How does an antibody grip a surface where greasy side chains, acidic groups and exposed backbone all lie close together? That was the problem posed by this site on a PqqD family protein from Mesorhizobium, which spans a strand, several helical stretches and the adjoining loops. Covering such a surface displaces water, and polar groups that lose water generally need a new partner.

The target sequence: MVEIASEMVLRLADDASVQHVGDGAVVLLARSGQLYTCNGTTEAFLDKVDGARSLDQIVDLLSDEFEVDKHMLDQDMAALAAELVTEGILADPGA

The starting antibody Fv: VH: QVQLVQSGAEVKKPGASVKVSCKAFGYDFDLYDIHWVRQAPGQGLEWVGWINPNKGKTNYAQKFQGRVTMTRDTSISTAYMELSRLRSDDTAVYYCARLGMIGLSLDIWGQGTMVTVSS VL: DIQMTQSPSSVSASVGDRVTIACRASESIFNLLNWYQQRPGKAPQLLIYAANRLQSGVPSRFSGSGSGTDFTLTINSLQPEDFATYYCQQHKSSGFTFGGGTKLEIK

The two are predicted to dock like this:
């Protein structure tokens, strides 16, 4: 199980390419050829990932876009970040 | 636990309307689209449409344009589907389902709501 | 609309058998295909996403393969709880389309 702490800085995996498509995004992992389609929430999250922002900074920016409880948003975005690391879309911050 | 709980079975006459509810538990309702899928007795799955709970944007299958309305109340984490001018071939189980964020798959389904339309 | 054609419409097999179910799309959908299992009287459940990725909690005897227009679901070493109807579903377009389903009956 991958856990992402709020202060961890997030960046895209080196072989990940993100394209905006409609209301969401498509991610290609070049080494495996794996293609992912992502919803608008994930697309908004990935737009904030720049290799400099921590998870909690990304969540702060997203809190302007969604009408949700801040505590629940923190939890759901940590779970999303962990899933993105597991799928290889984000670089593993522990590596 | 993540789940979707739907309102109970409905029996309607032709020409009436039905409104089915779908309440979300255990996750941020605003972050995931809700899809509606129906299944007539002994038949396959038929997509009805989706709603984005955050902004209320909808997309309906053309077959249902003008007869279906999808809404939500974010304060109680509940999505609704209303189908009007019912006819006997609208008899089906109506499911709500959550669209997963990666892979765009229907990863959590409600238990289904049987809607029976008969004279 | 993208049409999804499943074959066979039904199949009978014994516990322990290997079963393969096919799904064909009317145009290329890349790997944007999901598989669902629906047991009698129950809601569908997600089985496989992105053509070949197992959903959490799905037994490893299930596998998916294919890309483009031709896809398969394989069940190795069929178990009694696997009797169900299986649906493929494309999500390349904003409107989803399901296959007609394959009913798996266990002898």
């Amino acid at each position: 199980m991958v856990e992402i702490a709020s202060e961890m800085v997030l960046r895209l995996a080196d072989d990940a390419s993100v394209q905006h498509v409609g209301d969401g995004a498509v991610v290609l992992l070049a080494r495996s050829g794996q293609l992912y389609t992502c919803n608008g929430t994930t697309e908004a999250f990935l737009d904030k990932v720049d290799g400099a922002r921590s998870l909690d900074q990304i969540v702060d920016l997203l809190s302007d876009e969604f009408e949700v409880d801040k505590h629940m948003l923190d939890q759901d975005m940590a779970a999303l970040a962990a899933e993105l690391v597991t799928e290889g879309i984000l670089a593993d911050p522990g590596a | 636990q993540v789940q979707l709980v739907q309102s109970g079975a409905e029996v309607k006459k032709p020409g009436a309307s039905v409104k089915v509810s779908c309440k979300a538990f255990g996750y941020d309702f605003d972050l995931y689209d809700i899809h509606w899928v129906r299944q007539a007795p002994g038949q396959g799955l038929e997509w009805v449409g989706w709603i984005n709970p955050n902004k209320g944007k909808t997309n309906y299958a053309q077959k249902f344009q003008g007869r279906v309305t999808m809404t939500r109340d974010t304060s109680i984490s509940t999505a609704y589907m209303e189908l009007s001018r019912l006819r006997s071939d609208d008899t089906a189980v109506y499911y709500c389902a959550r669209l997963g964020m990666i892979g765009l798959s229907l990863d959590i389904w409600g238990q289904g709501t049987m809607v029976t339309v008969s004279s | 609309d993208i049409q999804m054609t499943q074959s066979p419409s039904s199949v009978s097999a014994s516990v322990g058998d290997r079963v393969t179910i096919a799904c064909r799309a009317s145009e290329s959908i890349f790997n944007l295909l999901n598989w669902y299992q629906q047991r009698p009287g129950k809601a569908p459940q997600l089985l496989i996403y992105a053509a070949n990725r197992l959903q959490s909690g799905v037994p490893s005897r299930f596998s998916g393969s294919g890309s483009g227009t031709d896809f398969t679901l394989t069940i190795n070493s069929l178990q009694p709880e696997d009797f169900a109807t299986y649906y493929c579903q494309q999500h390349k377009s904003s409107g989803f389309t399901f296959g007609g389903g394959t009913k798996l009956e266990i002898k």

Every structure described here was predicted and every outcome calculated from the modelled interface, so nothing was measured. Numbering runs sequentially along each chain and follows no antibody scheme. Binder residues are marked VH or VL, and unmarked residues belong to the target.

In the starting model, VH CDR-H3 made backbone hydrogen bonds with T37 and N39 and set its side chains against the helix carrying L80 and L84. VH CDR-H1 covered the area around V68 and D76, while VL met the strand at L35 and T37 and also reached E87. Each trial was built on and compared with the incumbent, meaning the best design up to that point.

Trial 1 made the replacement VH D30E in CDR-H1, and predicted affinity was essentially unchanged. The aspartate had rested against V68, and the longer glutamate touched both V68 and E67. The extra reach, with the same charge, brought no evident benefit, so the starting design remained the incumbent.

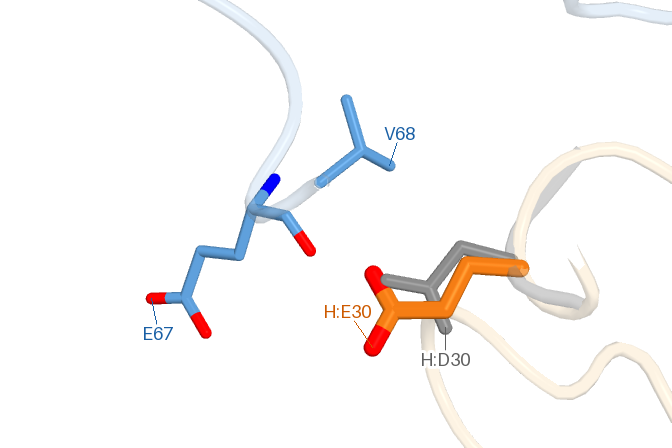
VH D30E beside target E67 and V68, with the old side chain in gray, the new one in orange and target residues in blue. In every panel, a dashed line is a polar contact in that particular model; the discussion ignores those that don't recur across predictions.

Trial 2, VH N54Y in CDR-H2, scored below the incumbent. The asparagine had lain against F66 and hydrogen-bonded to the backbone of E65, and tyrosine kept only the F66 contact. The pose shifted too: VH I102 reached E87, but VH D28 lost V68 and its backbone hydrogen bond to D76, and VH L31 lost its backbone bond to T41. The ring probably could not fit without disturbing the neighbouring loop.

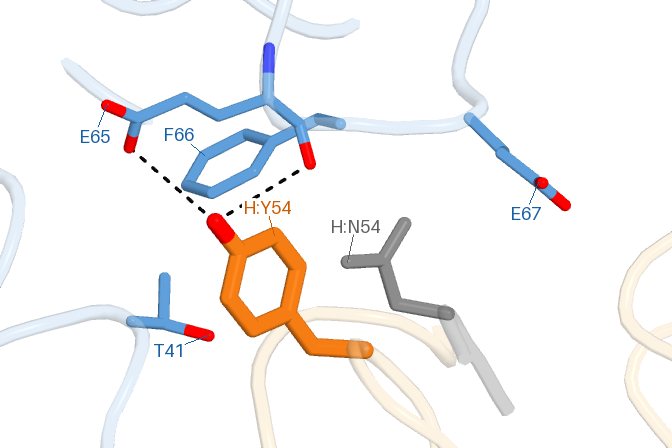
VH N54Y with target T41, E65, F66 and E67.

Trial 3 introduced VH M101I in CDR-H3, giving a design that was less likely to bind, by the model. Methionine had fitted against N39, T41 and L80 while its backbone paired with that of N39. The variant could not be placed reliably on the target, leaving no new contacts to interpret. Isoleucine branches next to the backbone and may fit poorly where a slender, flexible chain had been.

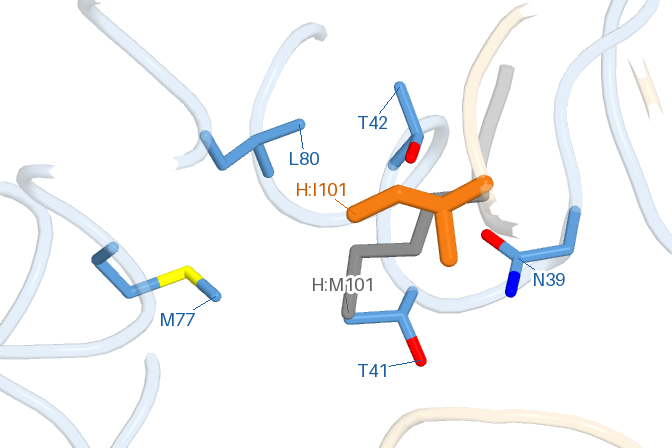
VH M101I among target N39, T41, T42, M77 and L80.

Trial 4 combined VH N54L with VL L32T in CDR-L1, and predicted affinity decreased. VH L54 lacked the hydrogen bond to E65 and only grazed F66, while the smaller VL T32 kept little of the original contact with T37. Elsewhere, VH D28 and VH D30 both came away from V68, and VH L31 lost its backbone bond to N39. Both replaced positions loosened, so the decline could not be assigned to either alone.

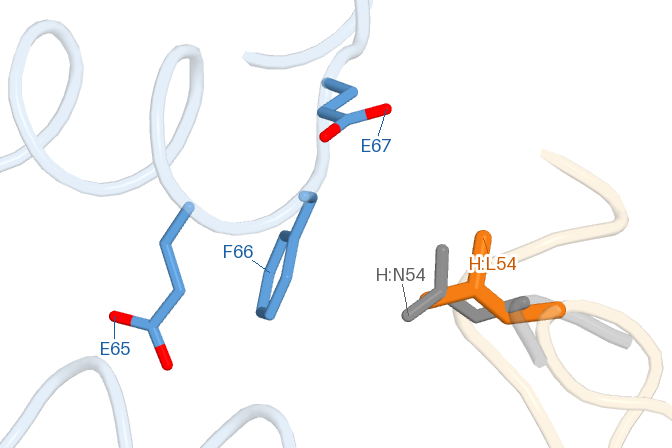
VH N54L next to target E65, F66 and E67.

In trial 5, VH M101E produced what was expected to be a weaker binder. The well-defined methionine contacts with N39, T41 and L80 gave way to a complex with no dependable arrangement. Glutamate is unbranched like methionine, but a plausible difficulty is the cost of stripping water from a carboxylate beside L80, on an already acidic surface.

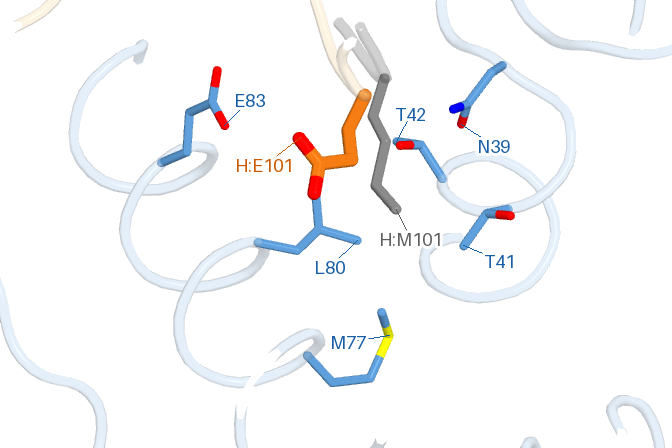
VH M101E with target N39, T41, T42, M77, L80 and E83.

Trial 6 paired VH M101W with VL L32K and scored below the incumbent. Tryptophan preserved the backbone pairing with N39, lay against T41, D76, A79 and L80, and made a backbone hydrogen bond to T42. However, it no longer packed against N39, and the VL lysine merely brushed L35 and T37. VH I102 also lost L80, VH D28 lost V68, and VH L31 lost its backbone bond to N39. The large ring may have displaced its neighbours, though the lysine could equally have been responsible.

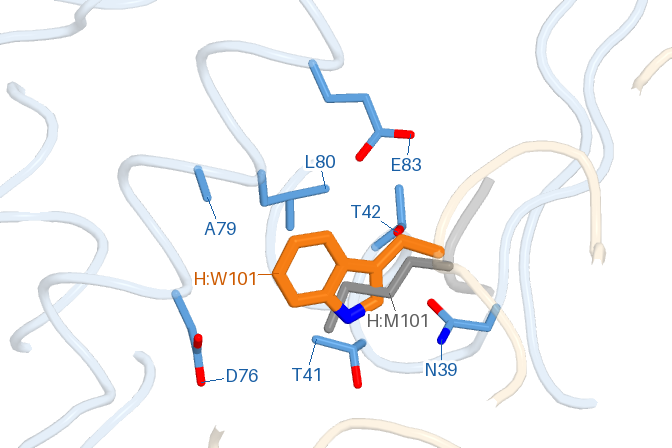
VH M101W among target N39, T41, T42, D76, A79, L80 and E83.

With VH G103S and VL R53Q together in trial 7, the model judged binding less likely. In the incumbent, VH G103 in CDR-H3 had paired backbone to backbone with T37, and VL R53 in CDR-L2 had formed a salt bridge with E87. The variant's placement was too uncertain to read. Serine might crowd the close approach to the strand, and neutral glutamine cannot form a salt bridge, but the trial did not separate these possibilities.

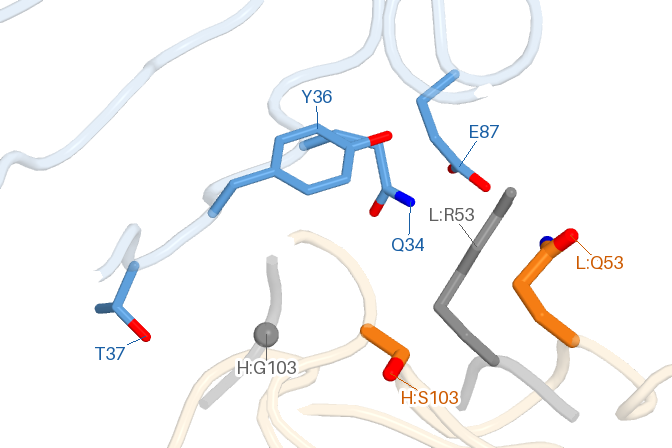
VL R53Q and VH G103S with target Q34, Y36, T37 and E87.

Trial 8 tested VH N54F, which lowered predicted affinity. Phenylalanine touched L73 as well as F66, and VL F30 picked up L35, but the hydrogen bond to E65 disappeared and VH D28 lost V68. Tyrosine, leucine and phenylalanine had now all given up that bond, each alongside some loss in CDR-H1. This suggested that a small polar side chain suited the position better than a bulkier, greasier one.

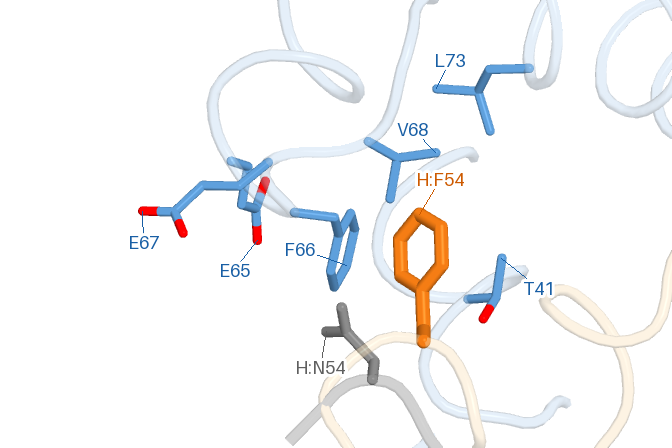
VH N54F with target T41, E65, F66, E67, V68 and L73.

Trial 9, VH I102T in CDR-H3, was expected to give a weaker binder. Isoleucine had nestled among Y36, L80, E83 and L84, whereas threonine only skimmed T42, L80, E83 and L84. New contacts appeared between VH M101 and M77, VL F30 and L35, and VL L32 and Y36. Against that, N39 lost its hydrogen bonds to the backbones of VH L31 and VH M101, along with its packing against the methionine. Threonine was probably too small and polar for this largely hydrophobic patch.

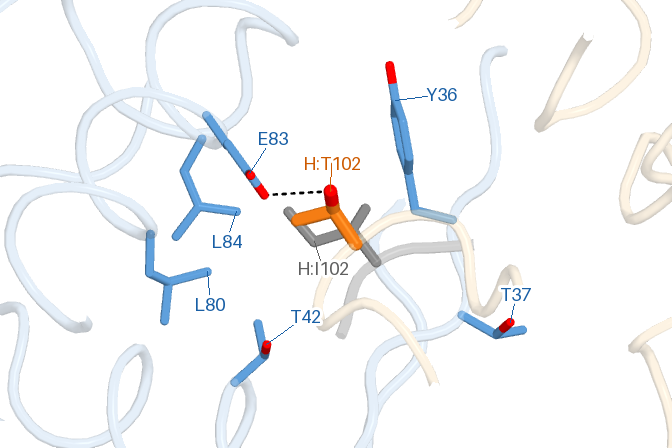
VH I102T among target Y36, T37, T42, L80, E83 and L84.

Trial 10 made the replacement VH D28A in CDR-H1, and predicted affinity increased. The aspartate had touched V68, M72 and D76, which put its negative charge close to that of D76. Alanine kept the contacts with V68 and M72 and the backbone hydrogen bond to D76, while VH M101 gained M77. The likeliest explanation is that charge repulsion was relieved while the useful interactions survived. This variant became the incumbent.

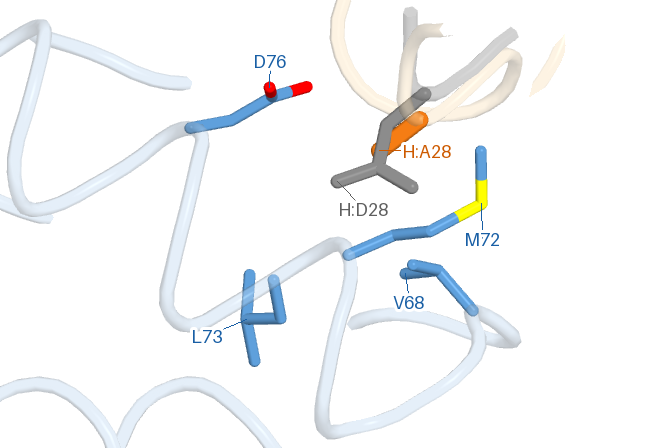
VH D28A beside target V68, M72, L73 and D76.

Trial 11 added VH Y27R in CDR-H1 and scored below the new incumbent. Tyrosine had made only glancing contact with M72 and D76, while arginine lay against D76 and formed a salt bridge with it. These contacts did not explain the result. The tyrosine may have supported the loop's shape, or the salt bridge may not have repaid the cost of removing water from two charges.

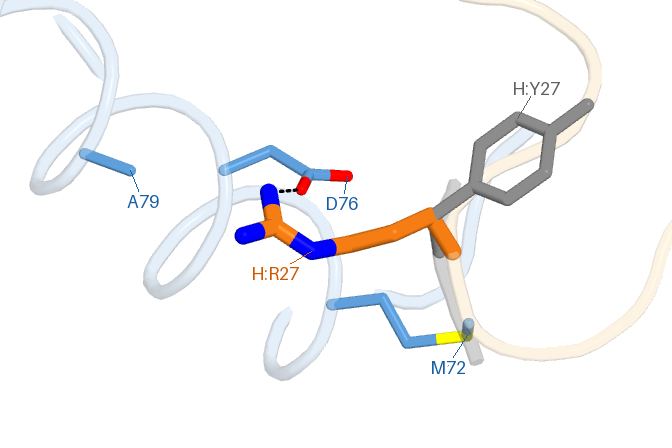
VH Y27R with target M72, D76 and A79.

Trial 12 tried VH Y32R in the same loop, and it scored about level with the incumbent. The tyrosine had lightly touched D76, and arginine found no lasting partner on the target. Simply adding positive charge near an acidic surface seemed to accomplish little, and the replacement was not kept.

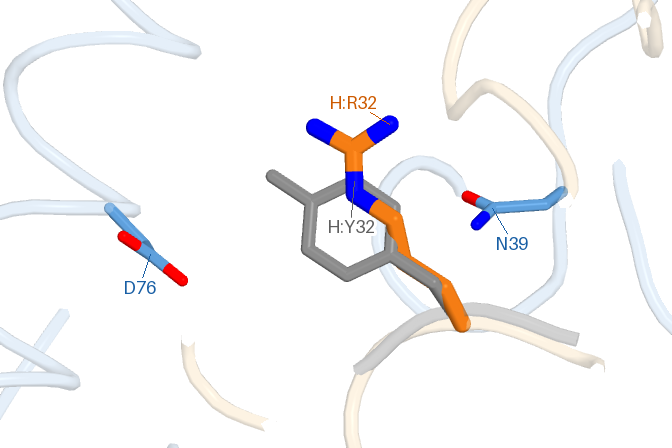
VH Y32R with target N39 and D76.

In trial 13, VL L32F yielded a design expected to be a stronger binder. Leucine had rested on T37 alone, whereas phenylalanine spanned L35 and T37. Alternate side chains on a strand point the same way, so a broad ring could plausibly cover both. This also fitted the faint contacts made by threonine and lysine here, although neither was tested alone. VL L32F joined VH D28A in the incumbent.

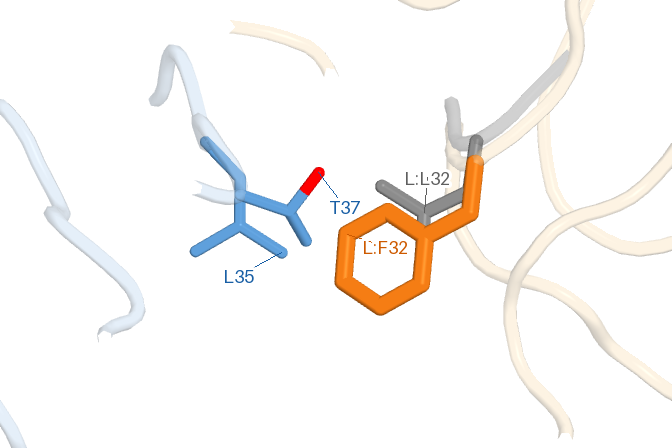
VL L32F beside target L35 and T37.

Trial 14, VH S105A in CDR-H3, left predicted affinity about where it was. Neither serine nor alanine made persistent contact with the target, so the hydroxyl appeared dispensable. The incumbent stayed as it was.

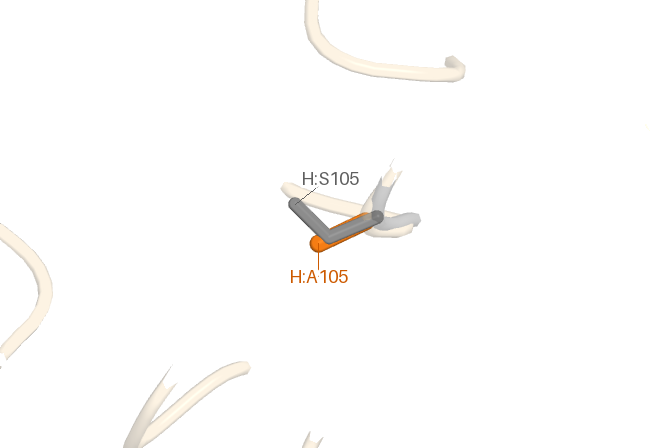
VH S105A, with no target residue near enough to be drawn.

Trial 15 combined VH G100K with VH S105A, and the result scored above the incumbent. Glycine had only brushed N39, whereas lysine reached from CDR-H3 to form a salt bridge with E83. VH A105 still had no steady partner, and VH M101 lost a backbone hydrogen bond to T42. Since VH S105A alone had made no clear difference, the lysine was the probable source of the gain, although it was never tested by itself. Both replacements were carried forward.

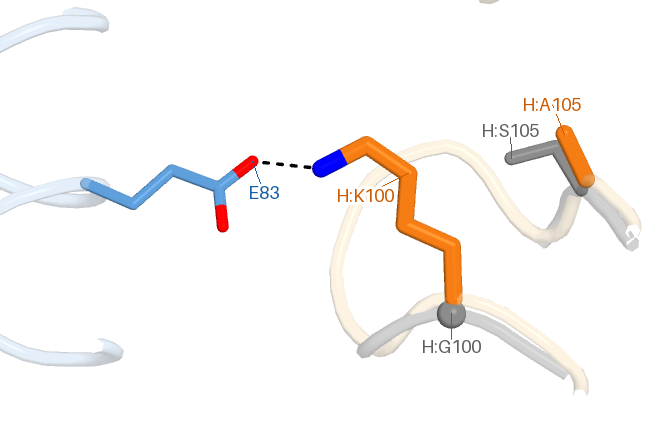
VH G100K and VH S105A with target E83.

The best design overall therefore carried VH D28A, VH G100K, VH S105A and VL L32F. It scored far above the starting design, and its interface was predicted with confidence.

Its sequence: VH: QVQLVQSGAEVKKPGASVKVSCKAFGYAFDLYDIHWVRQAPGQGLEWVGWINPNKGKTNYAQKFQGRVTMTRDTSISTAYMELSRLRSDDTAVYYCARLKMIGLALDIWGQGTMVTVSS VL: DIQMTQSPSSVSASVGDRVTIACRASESIFNFLNWYQQRPGKAPQLLIYAANRLQSGVPSRFSGSGSGTDFTLTINSLQPEDFATYYCQQHKSSGFTFGGGTKLEIK

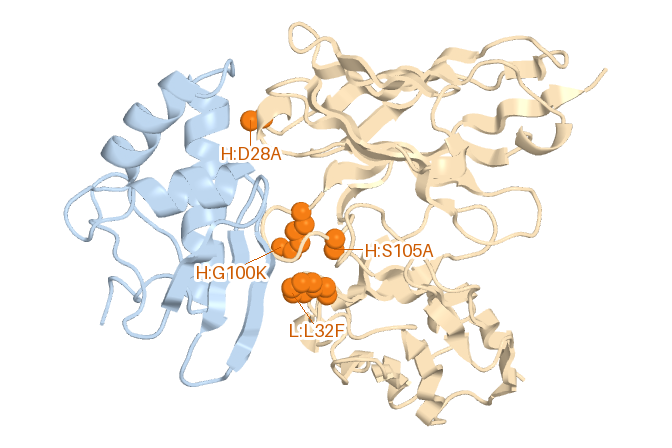
The whole final complex, with the target in pale blue, the binder in pale orange and the side chains that differ from the start as orange spheres.

For this target, the predictions favored an interface centred on a hydrophobic CDR-H3 that also satisfied the target's backbone. That meant a flexible methionine at VH 101 against T41, M77 and L80, and an isoleucine at VH 102 among Y36, L80 and L84. The backbones of VH M101 and VH G103 paired with N39 and T37, while VH L104 lay along T37 to N39. On either side, the preferred residues were a small neutral one at VH 28, a compact polar one at VH 54 and an aromatic one at VL 32. The reason for preferring VH N54 remained uncertain, since the final model kept its F66 contact without the bond to E65. VH L31 also made extensive contacts, though it and VH L104 were never varied.

Around that core, the favored design matched positive charges to particular acids: VH K100 with E83, VH K57 with D23 and VL R53 with E87. Positive charge was no general remedy, since arginine lowered predicted affinity at VH 27 and made no clear difference at VH 32. The predictions argued against an acid beside D76, bulky rings at VH 54, a branched or acidic residue at VH 101 and a smaller polar one at VH 102. They also gave reason to distrust any new contact that came at the expense of the backbone hydrogen bonds around N39 and T41.